User: The target is a protein kinase domain-containing protein from Actinomycetes.

Target sequence: MADSRIARHTAVATALSLLSNHQLTRMLDRAPVVAEGIGGTAVRFEVAGTPVFAKRVPLTELERRGENVRSTANVFELPPYCHYGLGSAGGGVWRELAVHVMTTGWVLSGECAHFPLLHHWRELPMARRVRDPGEREKSVAFWHGSAAVRRRLEELDGATTSLVLCSEYLPTTVHRWLRDHLSDAERIEEQLLAMADFLERQGLLHFDAHLGNILADRDRIYLTDFGLALSTRFDLSPQEQEFAARNIGHDRAYLRTQLVNWLVTELAGTTDRAERTAYLQRFAQRLQDARSSESPHDARSVHHPRNSIDLPEPAASIVSRHVGTAVRMNDFYRRLAEESRATPFPTEEFSRLRD

Starting minibinder: MSEMERLLRKIEEMYEELEEEDRVPTEKDQQEIEKLLEKFMKEYKKSGAPKDAKELARELRDVLRDMLDEFPFIGSNNPIVDFYWHFF

Structure prediction before any mutation:
Amino acid sequence: MADSRIARHTAVATALSLLSNHQLTRMLDRAPVVAEGIGGTAVRFEVAGTPVFAKRVPLTELERRGENVRSTANVFELPPYCHYGLGSAGGGVWRELAVHVMTTGWVLSGECAHFPLLHHWRELPMARRVRDPGEREKSVAFWHGSAAVRRRLEELDGATTSLVLCSEYLPTTVHRWLRDHLSDAERIEEQLLAMADFLERQGLLHFDAHLGNILADRDRIYLTDFGLALSTRFDLSPQEQEFAARNIGHDRAYLRTQLVNWLVTELAGTTDRAERTAYLQRFAQRLQDARSSESPHDARSVHHPRNSIDLPEPAASIVSRHVGTAVRMNDFYRRLAEESRATPFPTEEFSRLRD
Amino acid sequence: MSEMERLLRKIEEMYEELEEEDRVPTEKDQQEIEKLLEKFMKEYKKSGAPKDAKELARELRDVLRDMLDEFPFIGSNNPIVDFYWHFF
Repeated sequence: MADSRIARHTAVATALSLLSNHQLTRMLDRAPVVAEGIGGTAVRFEVAGTPVFAKRVPLTELERRGENVRSTANVFELPPYCHYGLGSAGGGVWRELAVHVMTTGWVLSGECAHFPLLHHWRELPMARRVRDPGEREKSVAFWHGSAAVRRRLEELDGATTSLVLCSEYLPTTVHRWLRDHLSDAERIEEQLLAMADFLERQGLLHFDAHLGNILADRDRIYLTDFGLALSTRFDLSPQEQEFAARNIGHDRAYLRTQLVNWLVTELAGTTDRAERTAYLQRFAQRLQDARSSESPHDARSVHHPRNSIDLPEPAASIVSRHVGTAVRMNDFYRRLAEESRATPFPTEEFSRLRD
Repeated sequence: MSEMERLLRKIEEMYEELEEEDRVPTEKDQQEIEKLLEKFMKEYKKSGAPKDAKELARELRDVLRDMLDEFPFIGSNNPIVDFYWHFF
């Protein structure tokens, strides 16, 4: 399988690299659309019998300036808290490309298989889009009136160029896969944690790894959508270096939390954030009470405390392992959304909750 | 409540049409859904979230979940994706 995957990648990358801009544009224009978004379209097509996913990502005029081409600097000077997955436009496509280059290198070297391979990328024209100015002003206000965010959004509205990112096509998301394959939940938990540990060792922070951004096939998960990612290998400002250091444990805690949230929402049927919060708090309290009552004298009086109360297995065991982290991370994200985007990441608390 | 139900049924109808036609939602479709979601959440907040409003919100979440699982959306600033992951 690994030899076959790499062989297909090499064949596709070579075939795409031999196309002129005109030929590639015509191929993309004829391809079936698989998603439409505010930033463009995604298509699927075949190259040498292999399905390929292609995403057009706007490339702004600031990013096209000679000194900024392929730069991993924070060229928009965005506040670092824009990395949190709260609807940010992200720091730019050159950073997103840089992550694809790193993750593809790790797959090809055999260091980690949990990423789609990037086959090719190309700068191509795109049609300028018309945006509602009211939506831009709502976003700027959400980000505390940041002039940097305003400039970023204005530049996006004016963009007439894109980077086209051509990568492996994967058939579904973990979010969808689990609905039909709950028996895979523990394997997925293991892969999520292994992936998170790998990212941390490499100094890559994803910041947006909800289960809709993690693709799946029968055997493996694949982390994608690097639009908010930050790497310690980028040309970081001092502020960004400090932010990366403070947040190094973010993704592991986030992935544990997203799995818990999925299991509770789908299997216990909670309806909004407040109801899920209350559920998780009750679950954590019951778990704490059961642990306290398992003294040698009381061990036999606890009959079905954790497996039969709220969730079927394996969900109950998974939630038991991660609920403490989920409660704390959900509270952090509530504060980011409702109180201040500048809420500091509670590094020490998540260090204590690592296991 | 009847306004929340009307908004929900309209979103459901749009999803059902896309599914029946095996058609990816266009940017125009997504803009319409976004407007409906904003109106729904305004009504939800105004209601104070009584039991019947929470039941409608659960139905809305289920429709959006099915739509997002069937039709993936692109980009970190997609309003429907943001709504789903941040409000449910």

Model: All structures and outcomes here are computed rather than measured, with each effect judged by comparing predicted interfaces.

User: What happens on mutating the binder's glutamate 70 to leucine, phenylalanine 73 to alanine, phenylalanine 87 to tyrosine and phenylalanine 88 to glutamine?

Model: Glu70 pairs with target Arg176, Phe73 has no stable partner, Phe87 grazes the target, and Phe88's backbone bonds to target Arg276. Predicted affinity is much lower. Tyr87 reaches target Leu86, but losing both arginine contacts probably outweighs that.

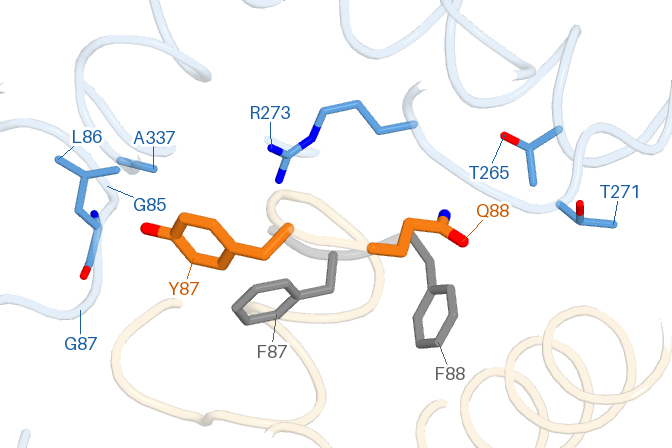
Phenylalanine 88 to glutamine and phenylalanine 87 to tyrosine near target Leu86 and Arg273, with old side chains gray, new ones orange and target residues blue. Here and below, any dashes link polar atoms that lie close in one sampled model; only those that persist from model to model count as bonds in the text.

User: What about glutamine 30 to arginine, lysine 54 to glutamine and arginine 58 to phenylalanine?

Model: Gln30 hydrogen-bonds to target Glu36's backbone, while Arg58 and, faintly, Lys54 touch target Thr271. The modelled interface deteriorates sharply. The binder cannot be placed reliably, so contacts offer no explanation.

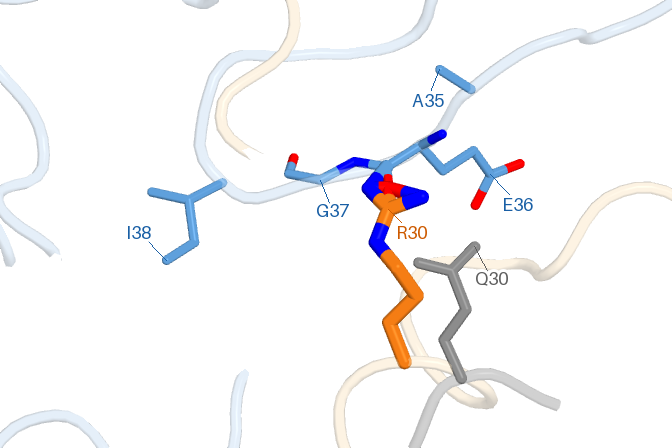
Glutamine 30 to arginine near target Glu36.

User: And glutamine 30 to asparagine, glutamate 38 to proline, arginine 61 to asparagine and aspartate 69 to glutamate?

Model: Gln30 holds target Glu36, and the others form salt bridges with target Lys138, Glu266 and Arg179, respectively. This candidate has lower predicted affinity. The bridges from positions 38 and 61 vanish, and proline may disturb the binder's second helix.

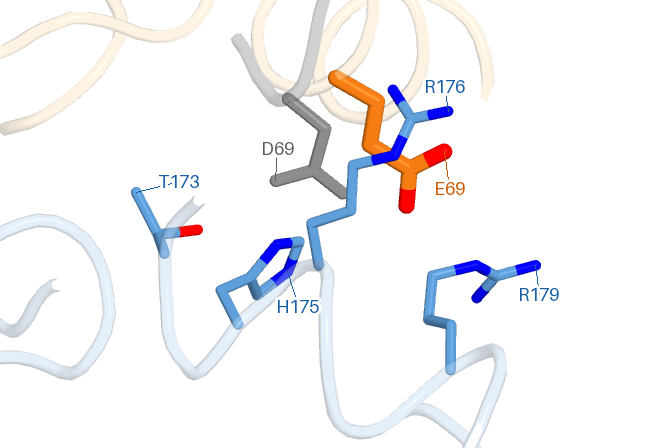
Aspartate 69 to glutamate beside target Arg176 and Arg179.

User: Suppose aspartate 69 to glutamate comes with glutamate 34 to aspartate, tyrosine 84 to phenylalanine and phenylalanine 88 to tryptophan?

Model: Asp69 and Tyr84 hydrogen-bond to target His175, Glu34 sits near the like-charged target Glu135, and Phe88 holds target Arg276. Predicted affinity is essentially unchanged, so the starting design stays. Glu69 keeps its partners and Asp34 pairs with target Lys138, perhaps offsetting position 84's lost histidine bond.

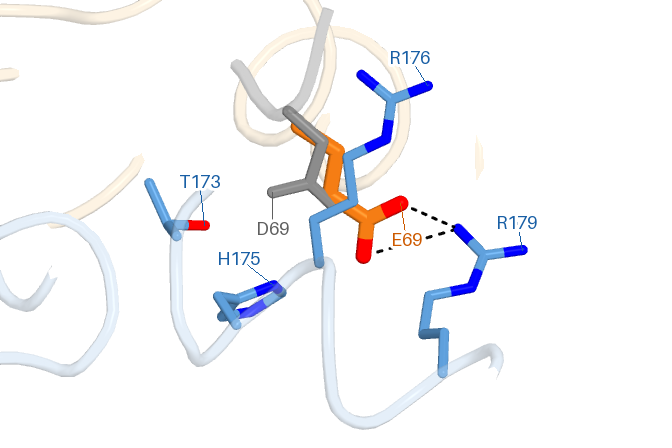
Aspartate 69 to glutamate beside target His175 and Arg179.

User: How about tyrosine 44 to alanine, asparagine 77 to methionine and phenylalanine 88 to isoleucine?

Model: Tyr44 bonds to target Asp272, Asn77 rests on the target loop around Ser88, and Phe88 holds target Arg276. The modelled interface deteriorates. Ile88 keeps that backbone bond, so likelier causes are Ala44 losing contact and Met77 leaving the target loop.

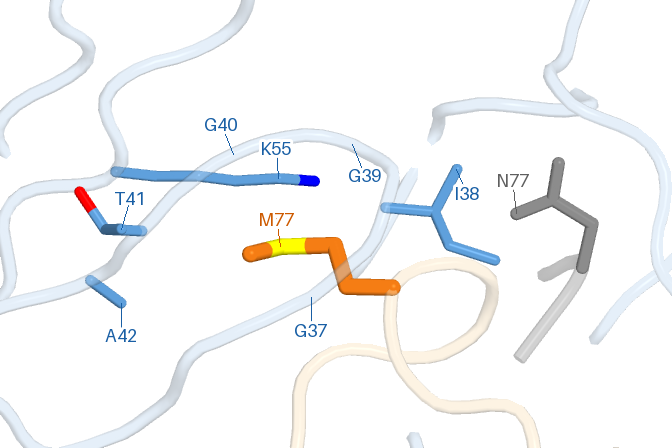
Asparagine 77 to methionine near target Ile38, with the old binder overlaid on the new pose.

User: What of glutamate 70 to aspartate, aspartate 82 to glutamine and histidine 86 to tyrosine?

Model: Glu70 pairs with target Arg176, Asp82 grazes target Gly87, and His86's backbone bonds to target Arg273. Predicted affinity is higher, making this the best design so far. Asp70 keeps the bridge and Gln82 meets target Leu86. Tyr86, on the fourth helix, lies against target Arg273, Arg334 and Ala337 and hydrogen-bonds to Glu338. Its larger, hydroxyl-tipped ring plausibly helps, though no mutation is isolated.

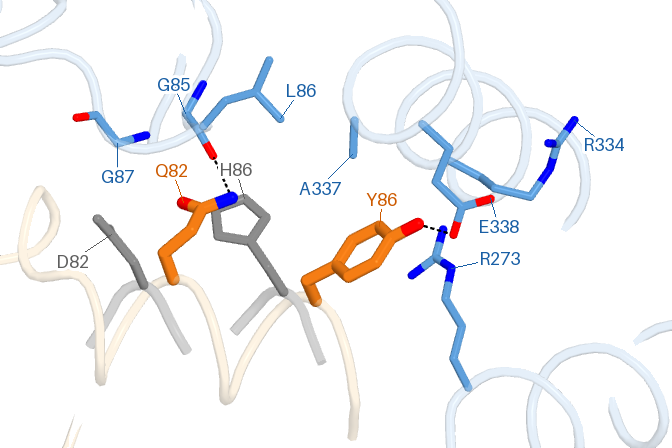
Histidine 86 to tyrosine and aspartate 82 to glutamine near target Glu338 and Leu86.

User: From there, lysine 54 to glutamate, arginine 65 to tyrosine, aspartate 66 to proline and phenylalanine 73 to glutamine?

Model: The first three, on the third helix, pair with target Glu275, Glu266 and Arg179, while Phe73 touches target Phe53. Predicted affinity is far lower. Gln73 keeps contact, but those bridges disappear. Glu54 probably repels target Glu275, and proline may distort the helix.

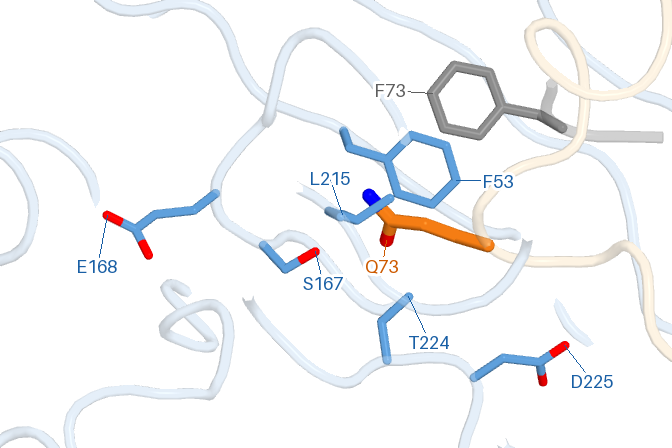
Phenylalanine 73 to glutamine near target Phe53 and Leu215, with the old binder overlaid on the new pose.

User: What about tyrosine 44 to arginine, serine 76 to aspartate and tyrosine 86 to glutamine?

Model: Tyr44 bonds to target Asp272, Ser76 skims target Asp208 and Asp225, and Tyr86 lies along the target's Glu338 helix. The modelled interface deteriorates. Arg44 pairs with target Asp272, but Gln86 gives up the ring's packing and Asp76 approaches target Asp225's negative charge, both plausible costs.

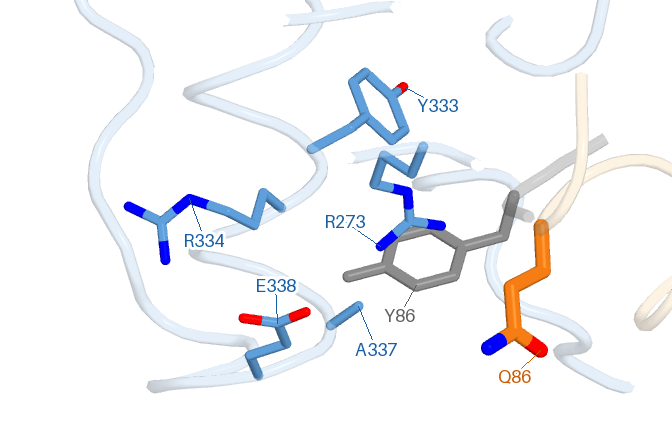
Tyrosine 86 to glutamine near target Arg273 and Glu338.

User: And serine 76 to aspartate with valine 24 to phenylalanine and glutamate 27 to arginine?

Model: Ser76 skims the same acids, Val24 touches target Val33 and Val34, and Glu27 holds target Glu36 and Arg129. Predicted affinity comes out lower. Phe24 keeps the packing, while Arg27 switches to target Glu135. Asp76 pairs with target Lys55 but again neighbours Asp225, so repulsion may contribute.

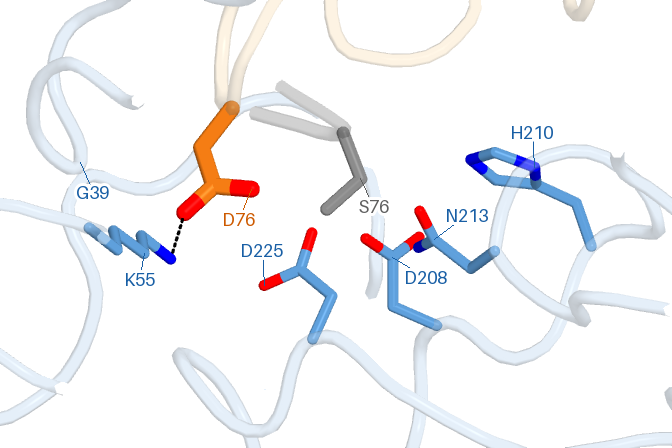
Serine 76 to aspartate near target Lys55 and Asp225.

User: How do leucine 7 to alanine, methionine 67 to phenylalanine and asparagine 77 to alanine fare?

Model: Only Asn77 has a consistent contact, with target Ser88. The modelled interface improves, and this candidate becomes the best design so far. Ala77 tucks against target Ile38 and Gly87, where a small nonpolar group may fit better. Ala7 and Phe67 have no stable target partners, so any contribution is presumably indirect.

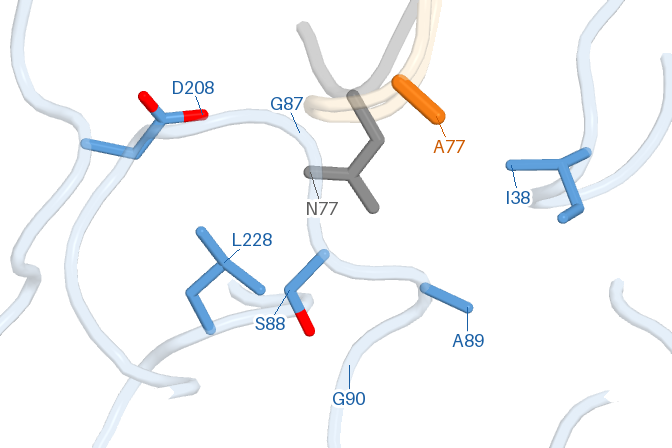
Asparagine 77 to alanine near target Ile38 and Gly87.

User: What about tyrosine 44 to tryptophan, arginine 61 to glutamine and leucine 68 to phenylalanine?

Model: These contact target Asp272, Thr270 and His175, respectively. Predicted affinity hardly moves, and the mutations are not kept. Gln61 preserves a bond to the target backbone, and Phe68's added packing on target His210 and Gly212 may balance the hydrogen bond lost at position 44.

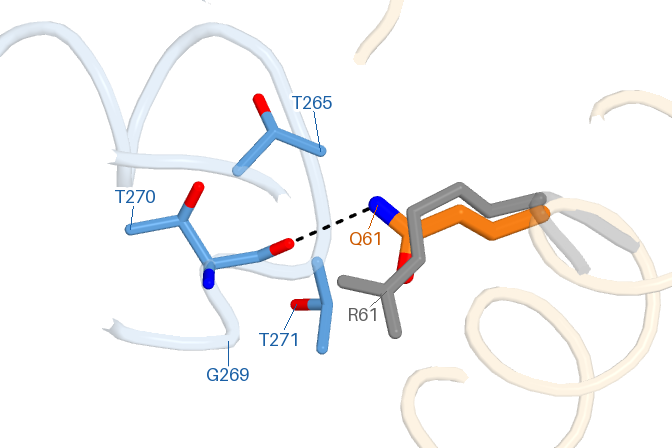
Arginine 61 to glutamine beside target Thr270.

User: And glutamine 31 to asparagine, alanine 57 to serine, isoleucine 74 to leucine and tryptophan 85 to tyrosine?

Model: Gln31 grazes target Glu135 and Ala57 target Thr271. Ile74 sits against the target strand around Ala35, and Trp85 against target His175 and His210. Higher predicted affinity makes this the best design so far. Ser57 and Tyr85 hydrogen-bond to the target backbone at Thr271 and Gly212. Their hydroxyls may outweigh the reduced contact at Asn31 and Leu74, though the effects cannot be separated.

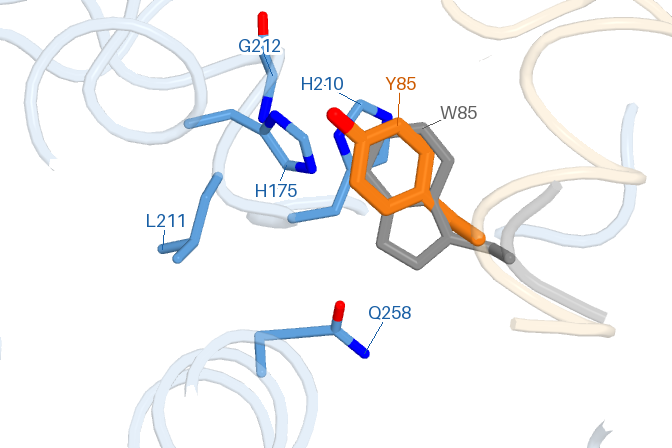
Tryptophan 85 to tyrosine near target His210 and Gly212.

User: What of lysine 54 to arginine, proline 72 to leucine, tyrosine 84 to glutamate and phenylalanine 88 to lysine?

Model: In order, they touch target Asp272, Thr173, His175 and Thr271. The modelled interface deteriorates. Leu72 reaches target Phe53 as binder Phe73 leaves it, and the other new residues make only glancing contact. Replacing packed rings with charged chains probably contributes.

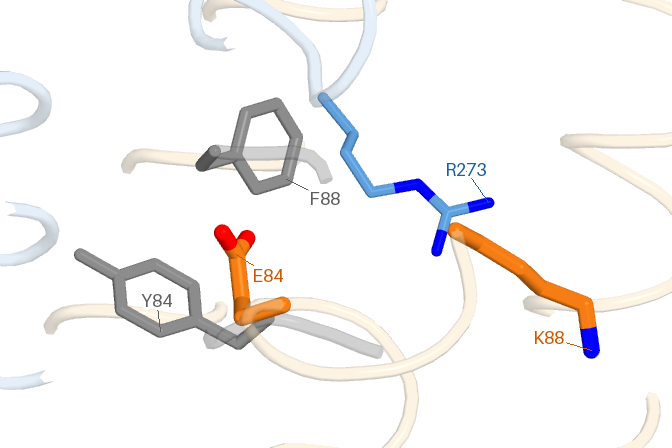
Phenylalanine 88 to lysine and tyrosine 84 to glutamate near target Arg273, with the old binder overlaid on the new pose.

User: How about arginine 65 to alanine, tyrosine 86 to tryptophan and phenylalanine 88 to leucine?

Model: Arg65 pairs with target Glu266, Tyr86 bonds to target Glu338, and Phe88 rests on target Thr271. Predicted affinity is lower. Trp86 shifts to target Tyr254 and Tyr333, while Ala65 and Leu88 scarcely reach the target. The lost bridge, hydrogen bonds and packing may all matter.

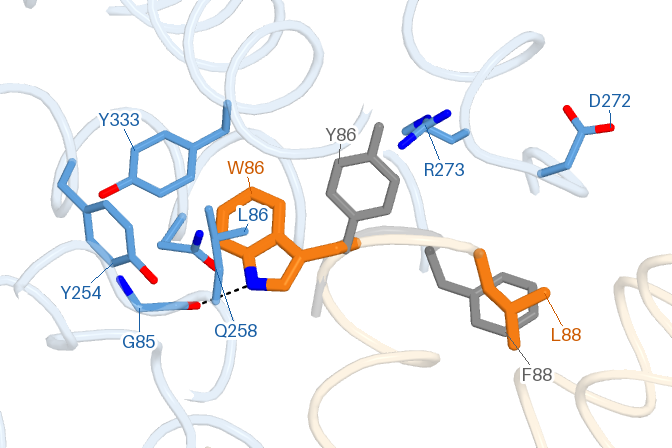
Tyrosine 86 to tryptophan and phenylalanine 88 to leucine near target Tyr254, Arg273 and Tyr333.

User: Which design is best overall?

Model: The twelfth candidate, which also carries the mutations of the sixth and tenth, has much higher predicted affinity than the start and a confidently modelled interface.

Its sequence: MSEMERALRKIEEMYEELEEEDRVPTEKDQNEIEKLLEKFMKEYKKSGAPKDAKELSRELRDVLRDFLDDFPFLGSANPIVQFYYYFF

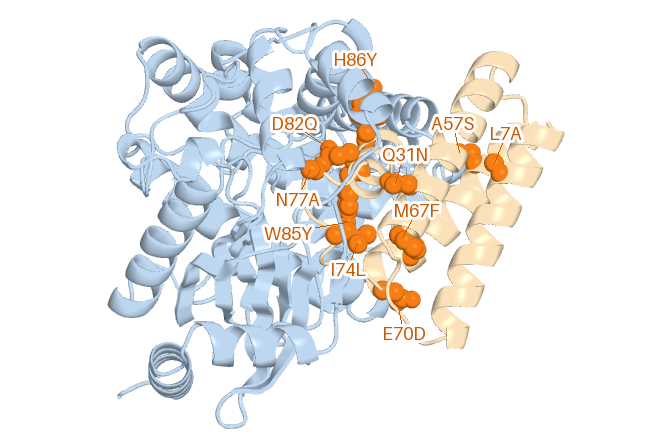
The final complex, with the target pale blue, the binder pale orange and mutated side chains as orange spheres.

User: What does this target want from a binder?

Model: The predictions favor an aromatic C-terminal end: Tyr84 and Tyr85 around target His175, Tyr86 reaching target Glu338, and a large ring at 88. They also favor matched charges, with binder Glu27, Glu38 and Arg65 facing target Arg129, Lys138 and Glu266, and acids at 66 and 69 facing target Arg179. Binder Tyr44 and Ser57 supply hydrogen bonds to the target's Thr271–Asp272 loop, while Phe73 and a small residue at 77 appear to suit the binder's own loop.

Because the mutations come in groups, the warnings are inferences: avoid prolines in contacting helices, acids at binder 54 or 76 beside target acids, and flexible polar or charged replacements for the rings at 84, 86 and 88.